Editing a minibinder against a KTSC domain-containing protein

Our target is a KTSC domain-containing protein from Flavobacterium, possibly a single domain of it: MKIIVYILITFCLLGCNPTNCNKIPLTFKTYEQAVSVVEKSTFEFQEETTKSSSWIEDANYYSCDKKNGFLIIETSRQKYIHKDVPIKIWEEFNNSTSLGKYYNRNIKNKFQLYIEK

We start from this 88-residue minibinder: DLERVRRIVDVLKIKFDKLLRRYRRGRMSPEEAMRRARESVVRQLQRFAREHPGDPEAVEILRHELAVALHEFARVLAALAARRRRHQ

Folding the sequences together gives this model.
Amino acid sequence: MKIIVYILITFCLLGCNPTNCNKIPLTFKTYEQAVSVVEKSTFEFQEETTKSSSWIEDANYYSCDKKNGFLIIETSRQKYIHKDVPIKIWEEFNNSTSLGKYYNRNIKNKFQLYIEK
Amino acid sequence: DLERVRRIVDVLKIKFDKLLRRYRRGRMSPEEAMRRARESVVRQLQRFAREHPGDPEAVEILRHELAVALHEFARVLAALAARRRRHQ
């Protein structure tokens, strides 16, 4: 087990990937596609919360410029994605005493990702 | 740089505890928990290597520490999965 874990990590370093920020689509056809593309892409800056709440199980922020980025919120039922979220909003959310209250007050119904067609 | 390595490992261990809690609550399979833990390790190591291109020794130290942490996570997850099977 220890040797297998070392081998797996070593292989990942050999295939170190550059960021692909210039290849991220400006628009998406579905929310599911948007989540998939963002989660599979390599960003200049990415941060995952160490916190959770009663309904927010995880949250990740993805940014190409450390100024604005995508925010993906994971619940037990689905993921929600926001676009053009200022990094300051991410930092305040991630440092808040209640992820759920901050989200409802400052993020919900803002920074909307619009699906085309 | 060594302080940054220790900080990264500490934060990752907190994220591993979150994954174990989701597994214990029935919100995640052991295979998915392991996949996410491995991906977190890879992302942290790749980011550190990009930020420290002239310091391959620090990158190797982080690689080793992350491998140890991931191994420990895998052992704990396997033990929890075995315990669950005995209580089914």

The site has two parts. One is a polar, largely acidic surface of strands and loops, where the target's E57, D58 and E74 meet lysine and arginine from the binder, and its E48 and T50 lie against the binder's first helix. The other is a hydrophobic target helix carrying V5, Y6, I9, C12 and L13, which rests against the binder's second and third helices. Nobody has measured binding here: every structure and outcome we discuss is a computed prediction.

Round 1. We begin with H71E, in the binder's third helix, where the histidine lies against the target's K2. With this edit, the binder's predicted affinity is preserved. The glutamate touches the target's V5 and forms no salt bridge with the lysine, so it seems to trade one modest contact for another. We keep an edit only when it improves the prediction, so the starting design remains the running best.

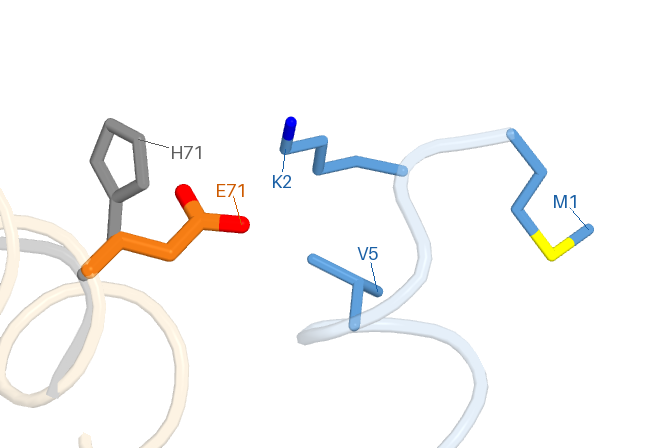
H71E beside the target's M1, K2 and V5, with the old side chain in gray, the new one in orange and target residues in blue. In every panel, a dashed line is a polar contact in that particular model; some don't hold up in repeat predictions, and the text doesn't count them.

Round 2. Next comes R43D, in the second helix, where the arginine only grazes the target's Q46. Modelled binding after this edit is worse than that of the running best. The aspartate finds no lasting contact, and the binder's R47 loses its hydrogen bond to the backbone of the target's Q46. A long, positive side chain probably suits this spot near the target's acidic E48.

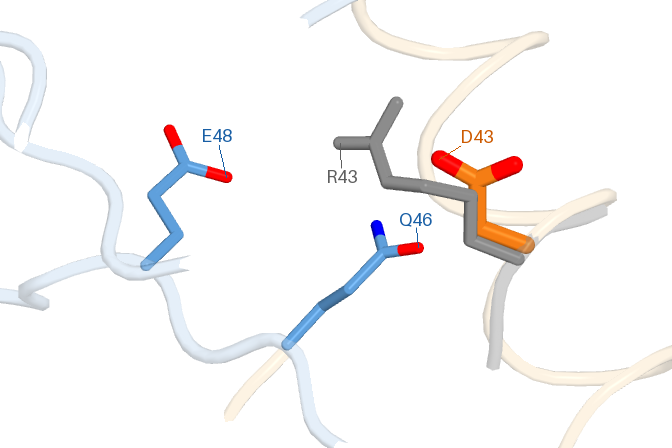
R43D with the target's Q46 and E48.

Round 3. V68A shortens a third-helix valine that has no regular contact with the target. Benchmarked against the running best, the variant ranks equally for predicted binding. Alanine stays clear of the target too, so the two missing methyl groups apparently contribute little.

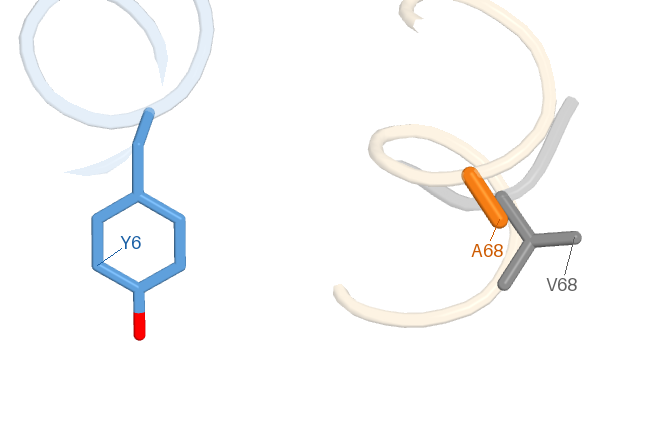
V68A with the target's Y6.

Round 4. V68I enlarges that same uninvolved valine by one carbon. Relative to the running best, this is expected to give an equivalent binder. Isoleucine makes no stable target contact either, and elsewhere the binder's Q46 comes off the target's C16. Position 68 seems to tolerate small changes in hydrophobic bulk in either direction.

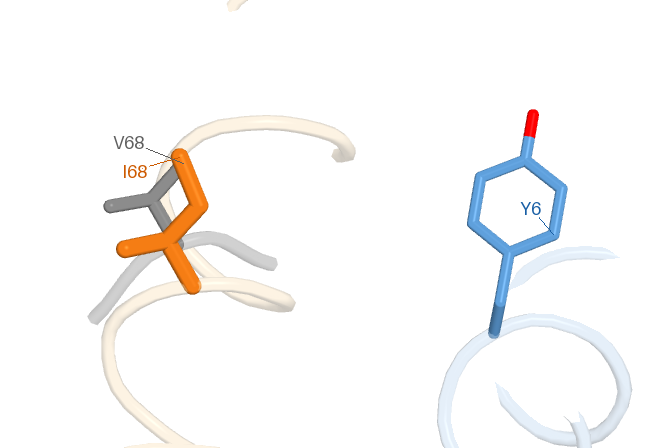
V68I with the target's Y6.

Round 5. Now we take R47H and R63K together. In the second helix, R47 hydrogen-bonds to the backbone of the target's Q46; in the third, R63 lies across the target's I9 and L13. Where both edits are made, computed affinity holds steady. The histidine merely brushes the target's E44, and the lysine keeps only the L13 contact. Neither arginine looks indispensable, although one edit could be offsetting the other.

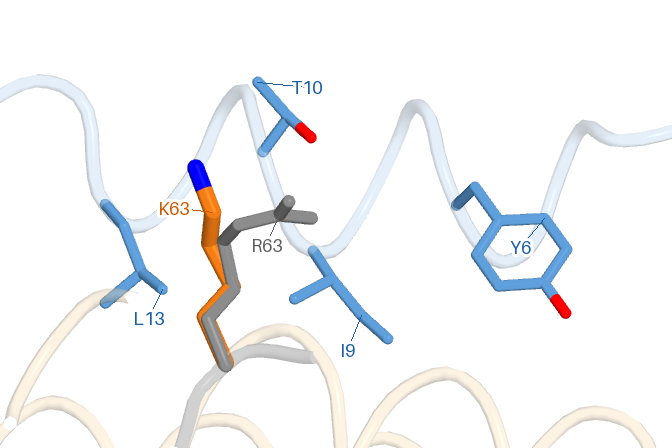
R63K with the target's Y6, I9, T10 and L13.

Round 6. V11A trims a first-helix valine in glancing contact with the target's T50. Predicted binding after the edit is weaker than that of the running best. Alanine grazes T50 as well, while some way off the binder's R27 stops resting on the target's S76. These contacts don't really explain the drop.

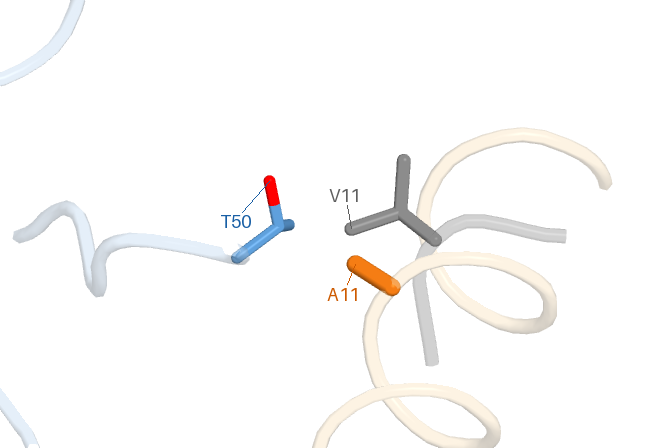
V11A with the target's T50.

Round 7. With R43V we return to the second-helix arginine that brushes the target's Q46. Set against the running best, this variant ranks lower for modelled binding. Valine still brushes Q46, so that touch is apparently not enough. Since an acidic and a neutral replacement both fall short, the likely common cause is the loss of arginine's reach or positive charge.

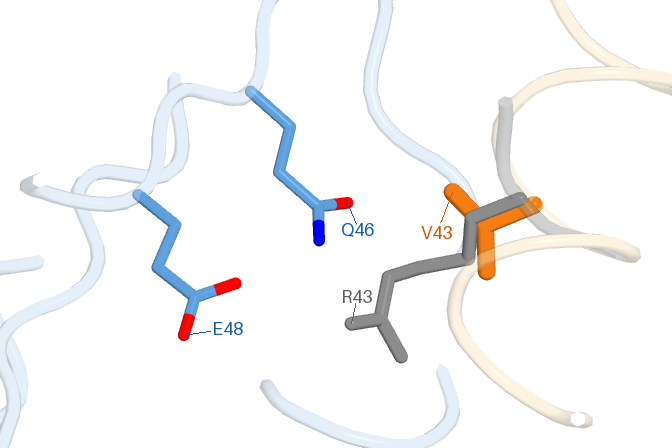
R43V with the target's Q46 and E48.

Round 8. A67V adds bulk where a third-helix alanine sits against the target's Y6. Relative to the running best, the result is predicted to be an equivalent binder. Yet the pose shifts: the valine has no settled contact, and the binder's V41, V42 and L45 part from the target's I9, C12 and L13. The branched side chain may not fit the original arrangement, and the unchanged outcome suggests some freedom in how this target helix is held.

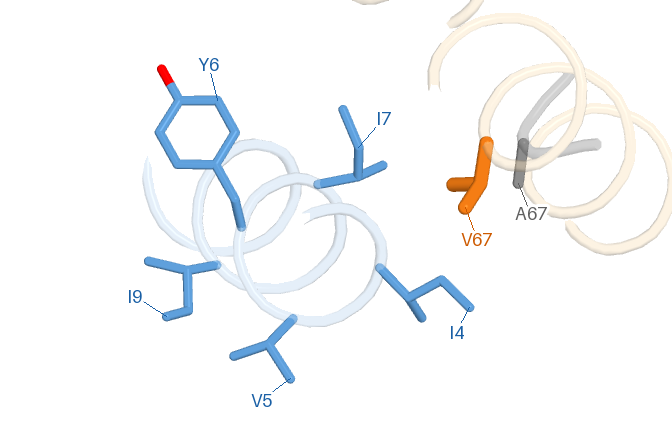
A67V with the target's I4, V5, Y6, I7 and I9.

Round 9. Here R22V is paired with L45I. The first-helix R22 lies against the target's E57 and forms salt bridges with both E57 and E74, while the second-helix L45 touches the target's L13. With these edits, predicted affinity falls steeply. The binder can't be placed on the target with confidence, so we have no new contacts to read. Removing two salt bridges is a plausible cause, but isoleucine is also less favorable in a helix than leucine, and this round can't separate the edits.

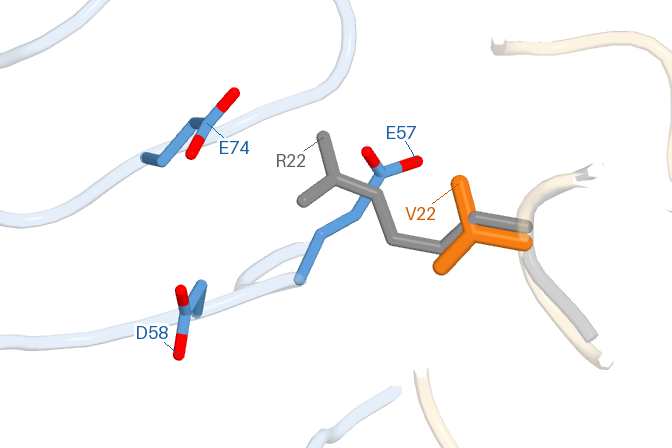
R22V, with the variant laid onto the earlier design's pose, beside the target's E57, D58 and E74.

Round 10. Consider R27Y with L70R. R27, in a binder loop, forms a salt bridge with the target's E57 and rests on its S76; L70, in the third helix, touches the target's V5. Computed binding after these edits is far worse than that of the running best. No reliable pose emerges. Tyrosine can't supply the salt bridge, and arginine brings a charge to a hydrophobic surface, so either or both could be responsible.

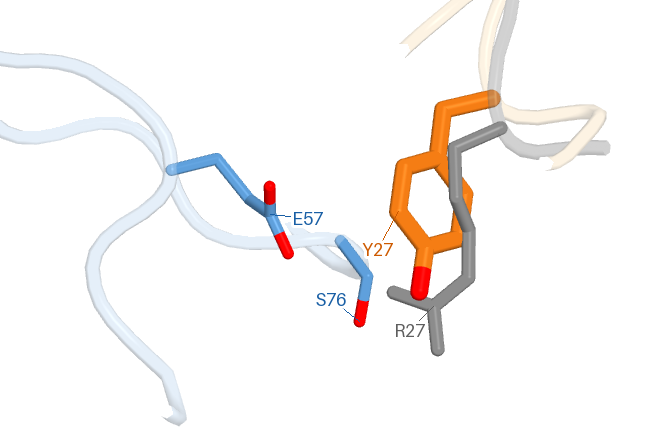
R27Y with the target's E57 and S76.

Round 11. R63S puts a small polar residue in place of the third-helix arginine that covers the target's I9 and L13. Benchmarked against the running best, the variant ranks about level for predicted binding. Serine scarcely reaches I9, and the binder's R47 loses its hydrogen bond to the target's backbone. A long side chain at position 63 appears optional.

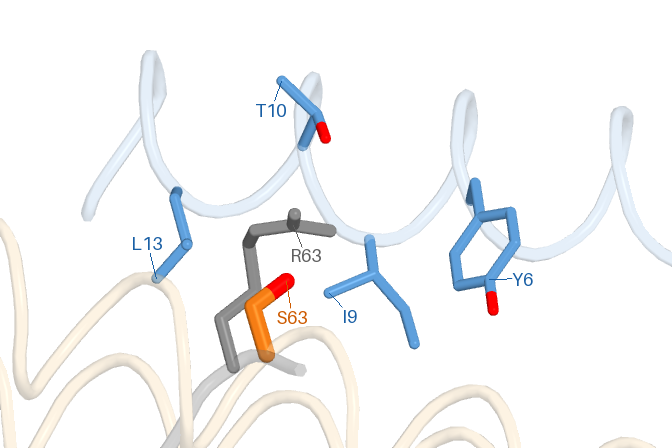
R63S with the target's Y6, I9, T10 and L13.

Round 12. L45M changes the second-helix leucine that meets the target's L13. Relative to the running best, we get a binder modelled as equally good. The flexible methionine reaches both I9 and L13 on the target. Presumably leucine already provides what this hydrophobic patch needs, and an extra contact need not bring a gain.

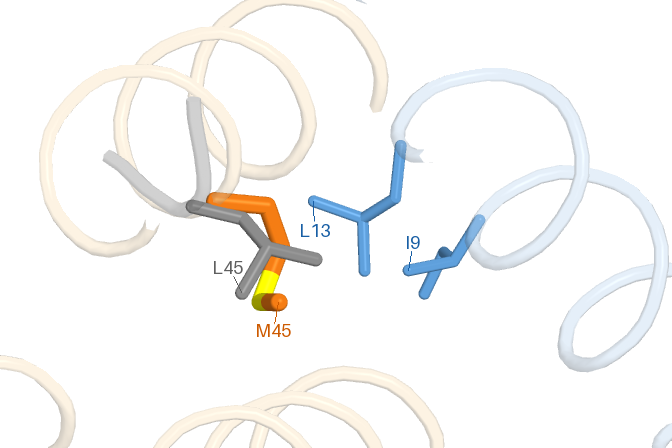
L45M with the target's I9 and L13.

Round 13. We now combine Q46R and R63A. The binder's own Q46, in the second helix, touches the target's C16, and R63 spans the target's I9 and L13. Where these edits are made, expected affinity is preserved. The new arginine lies against the target's C12 and G15 and hydrogen-bonds to the G15 backbone, while the alanine retains I9. Given the tolerance at position 63, the added bond seems worth little. Our running best is still the starting design.

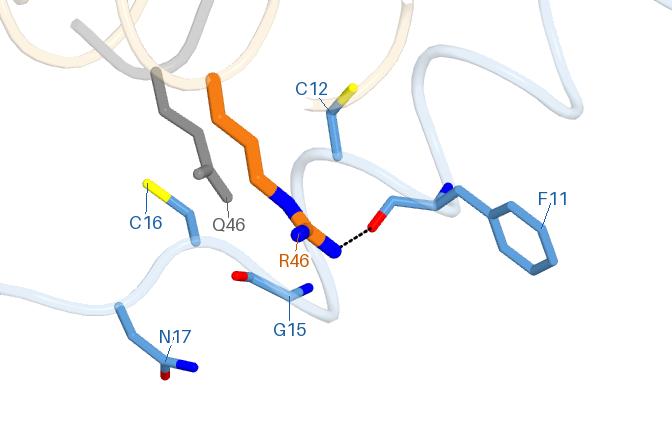
Q46R with the target's F11, C12, G15, C16 and N17.

Round 14. R47Q removes the charge from the second-helix residue that hydrogen-bonds to the backbone of the target's Q46. Predicted binding after this edit is better than that of the running best. Glutamine makes the same backbone bond, and the binder's R27 lifts off the target's S76. The contacts offer no clear explanation, though a shorter, neutral side chain may make the bond at less cost in flexibility, or ease repulsion in an arginine-rich helix. We carry R47Q forward in the new running best.

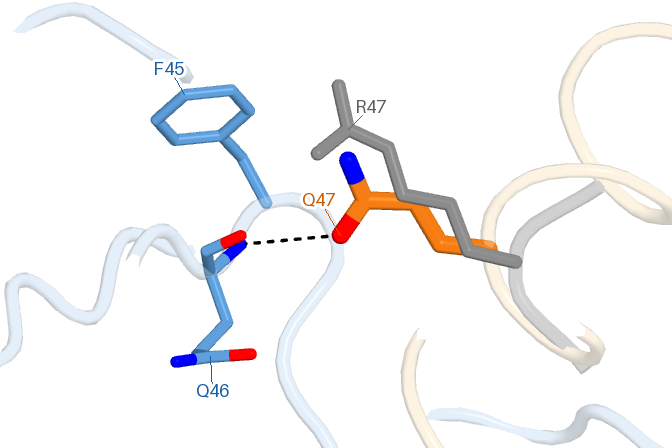
R47Q with the target's F45 and Q46.

Round 15. On this background we try H71E, where the third-helix histidine now has no persistent target contact. Against the running best, the variant ranks equally for computed binding. The glutamate touches the target's K2, though without a salt bridge. The same outcome on two backgrounds suggests a peripheral position, and we keep the histidine.

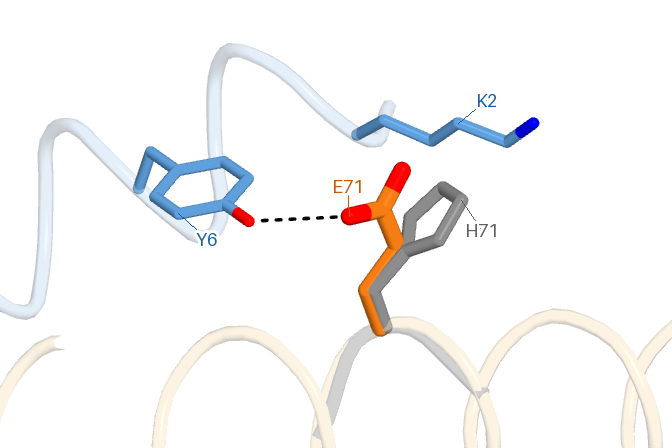
H71E, with the earlier binder laid onto the variant's pose, beside the target's K2 and Y6.

Round 16. I14L and K15L change neighbors in the first helix. I14 rests on the target's T50, and K15 on its E48 and T50. Relative to the running best, the pair is predicted to make a better binder. The leucines keep those same partners, while the binder's R43 gives up a hydrogen bond to the backbone of the target's E39 and gains a salt bridge with E48. Leucine favors helices and may cover T50 well, and removing the lysine may leave E48 freer to pair with R43. We can't credit either edit alone, and both join the running best.

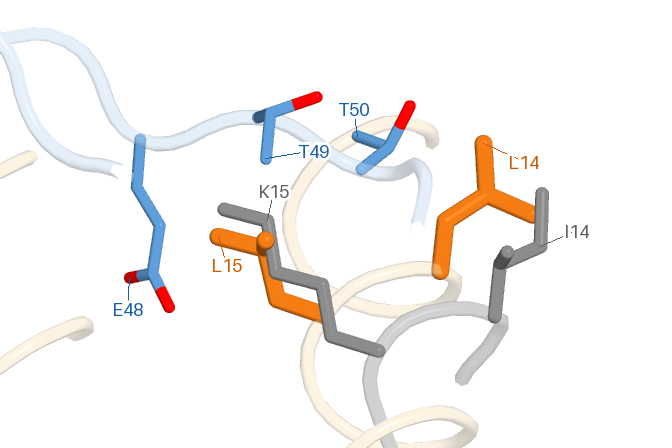
I14L and K15L with the target's E48, T49 and T50.

Round 17. R22K exchanges one positive residue for another in the first helix, where the arginine lies against the target's E57 and pairs with both E57 and E74. With this edit, modelled affinity drops sharply. Lysine forms salt bridges with the target's D58 and E74 but loses E57 altogether. The likely lesson is that charge alone is insufficient: arginine's broad, flat guanidinium group can span the two glutamates in a way that lysine's single amino group does not. That also fits round 9, and we keep the arginine.

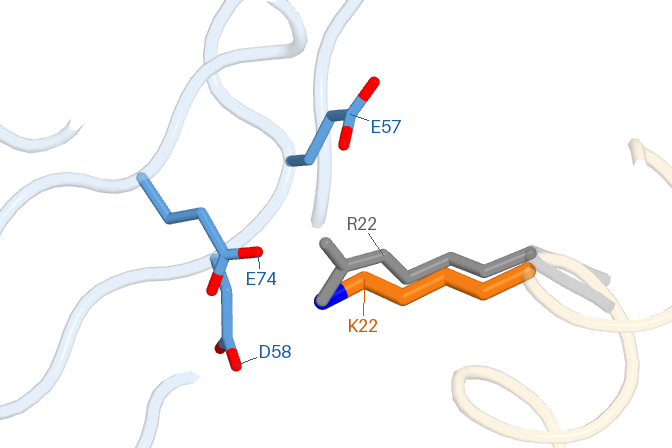
R22K with the target's E57, D58 and E74.

The best design overall comes from round 16, carries I14L, K15L and R47Q, and is predicted to bind far better than the start. Here is its sequence: DLERVRRIVDVLKLLFDKLLRRYRRGRMSPEEAMRRARESVVRQLQQFAREHPGDPEAVEILRHELAVALHEFARVLAALAARRRRHQ

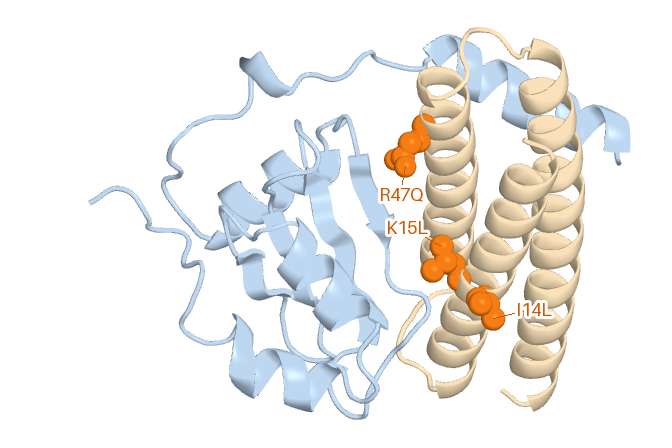
The whole final complex, with the target in pale blue, the binder in pale orange and the side chains that differ from the start as orange spheres.

So what does this target want? The predictions favor positive side chains facing its E57, D58 and E74, most clearly arginine at binder position 22. The binder's K18, R27 and R36 complete that network, though none is tested alone. Along the target's stretch from Q46 to T50, they favor a binder with arginine at 43 to reach E48, glutamine at 47 to bond to the backbone, the leucine pair at 14 and 15 over T50, and valine rather than alanine at 11.

Against the target's hydrophobic helix, the best design keeps nonpolar residues at 41, 42, 45, 67 and 70. The predictions are more permissive on this side, accepting methionine at 45 and the replacements tried at 63, 67, 68 and 71 without rewarding them. They advise against replacing the binder's R22, even with lysine, against a short acidic or nonpolar residue at 43, and against removing the charge at 27 while adding one at 70.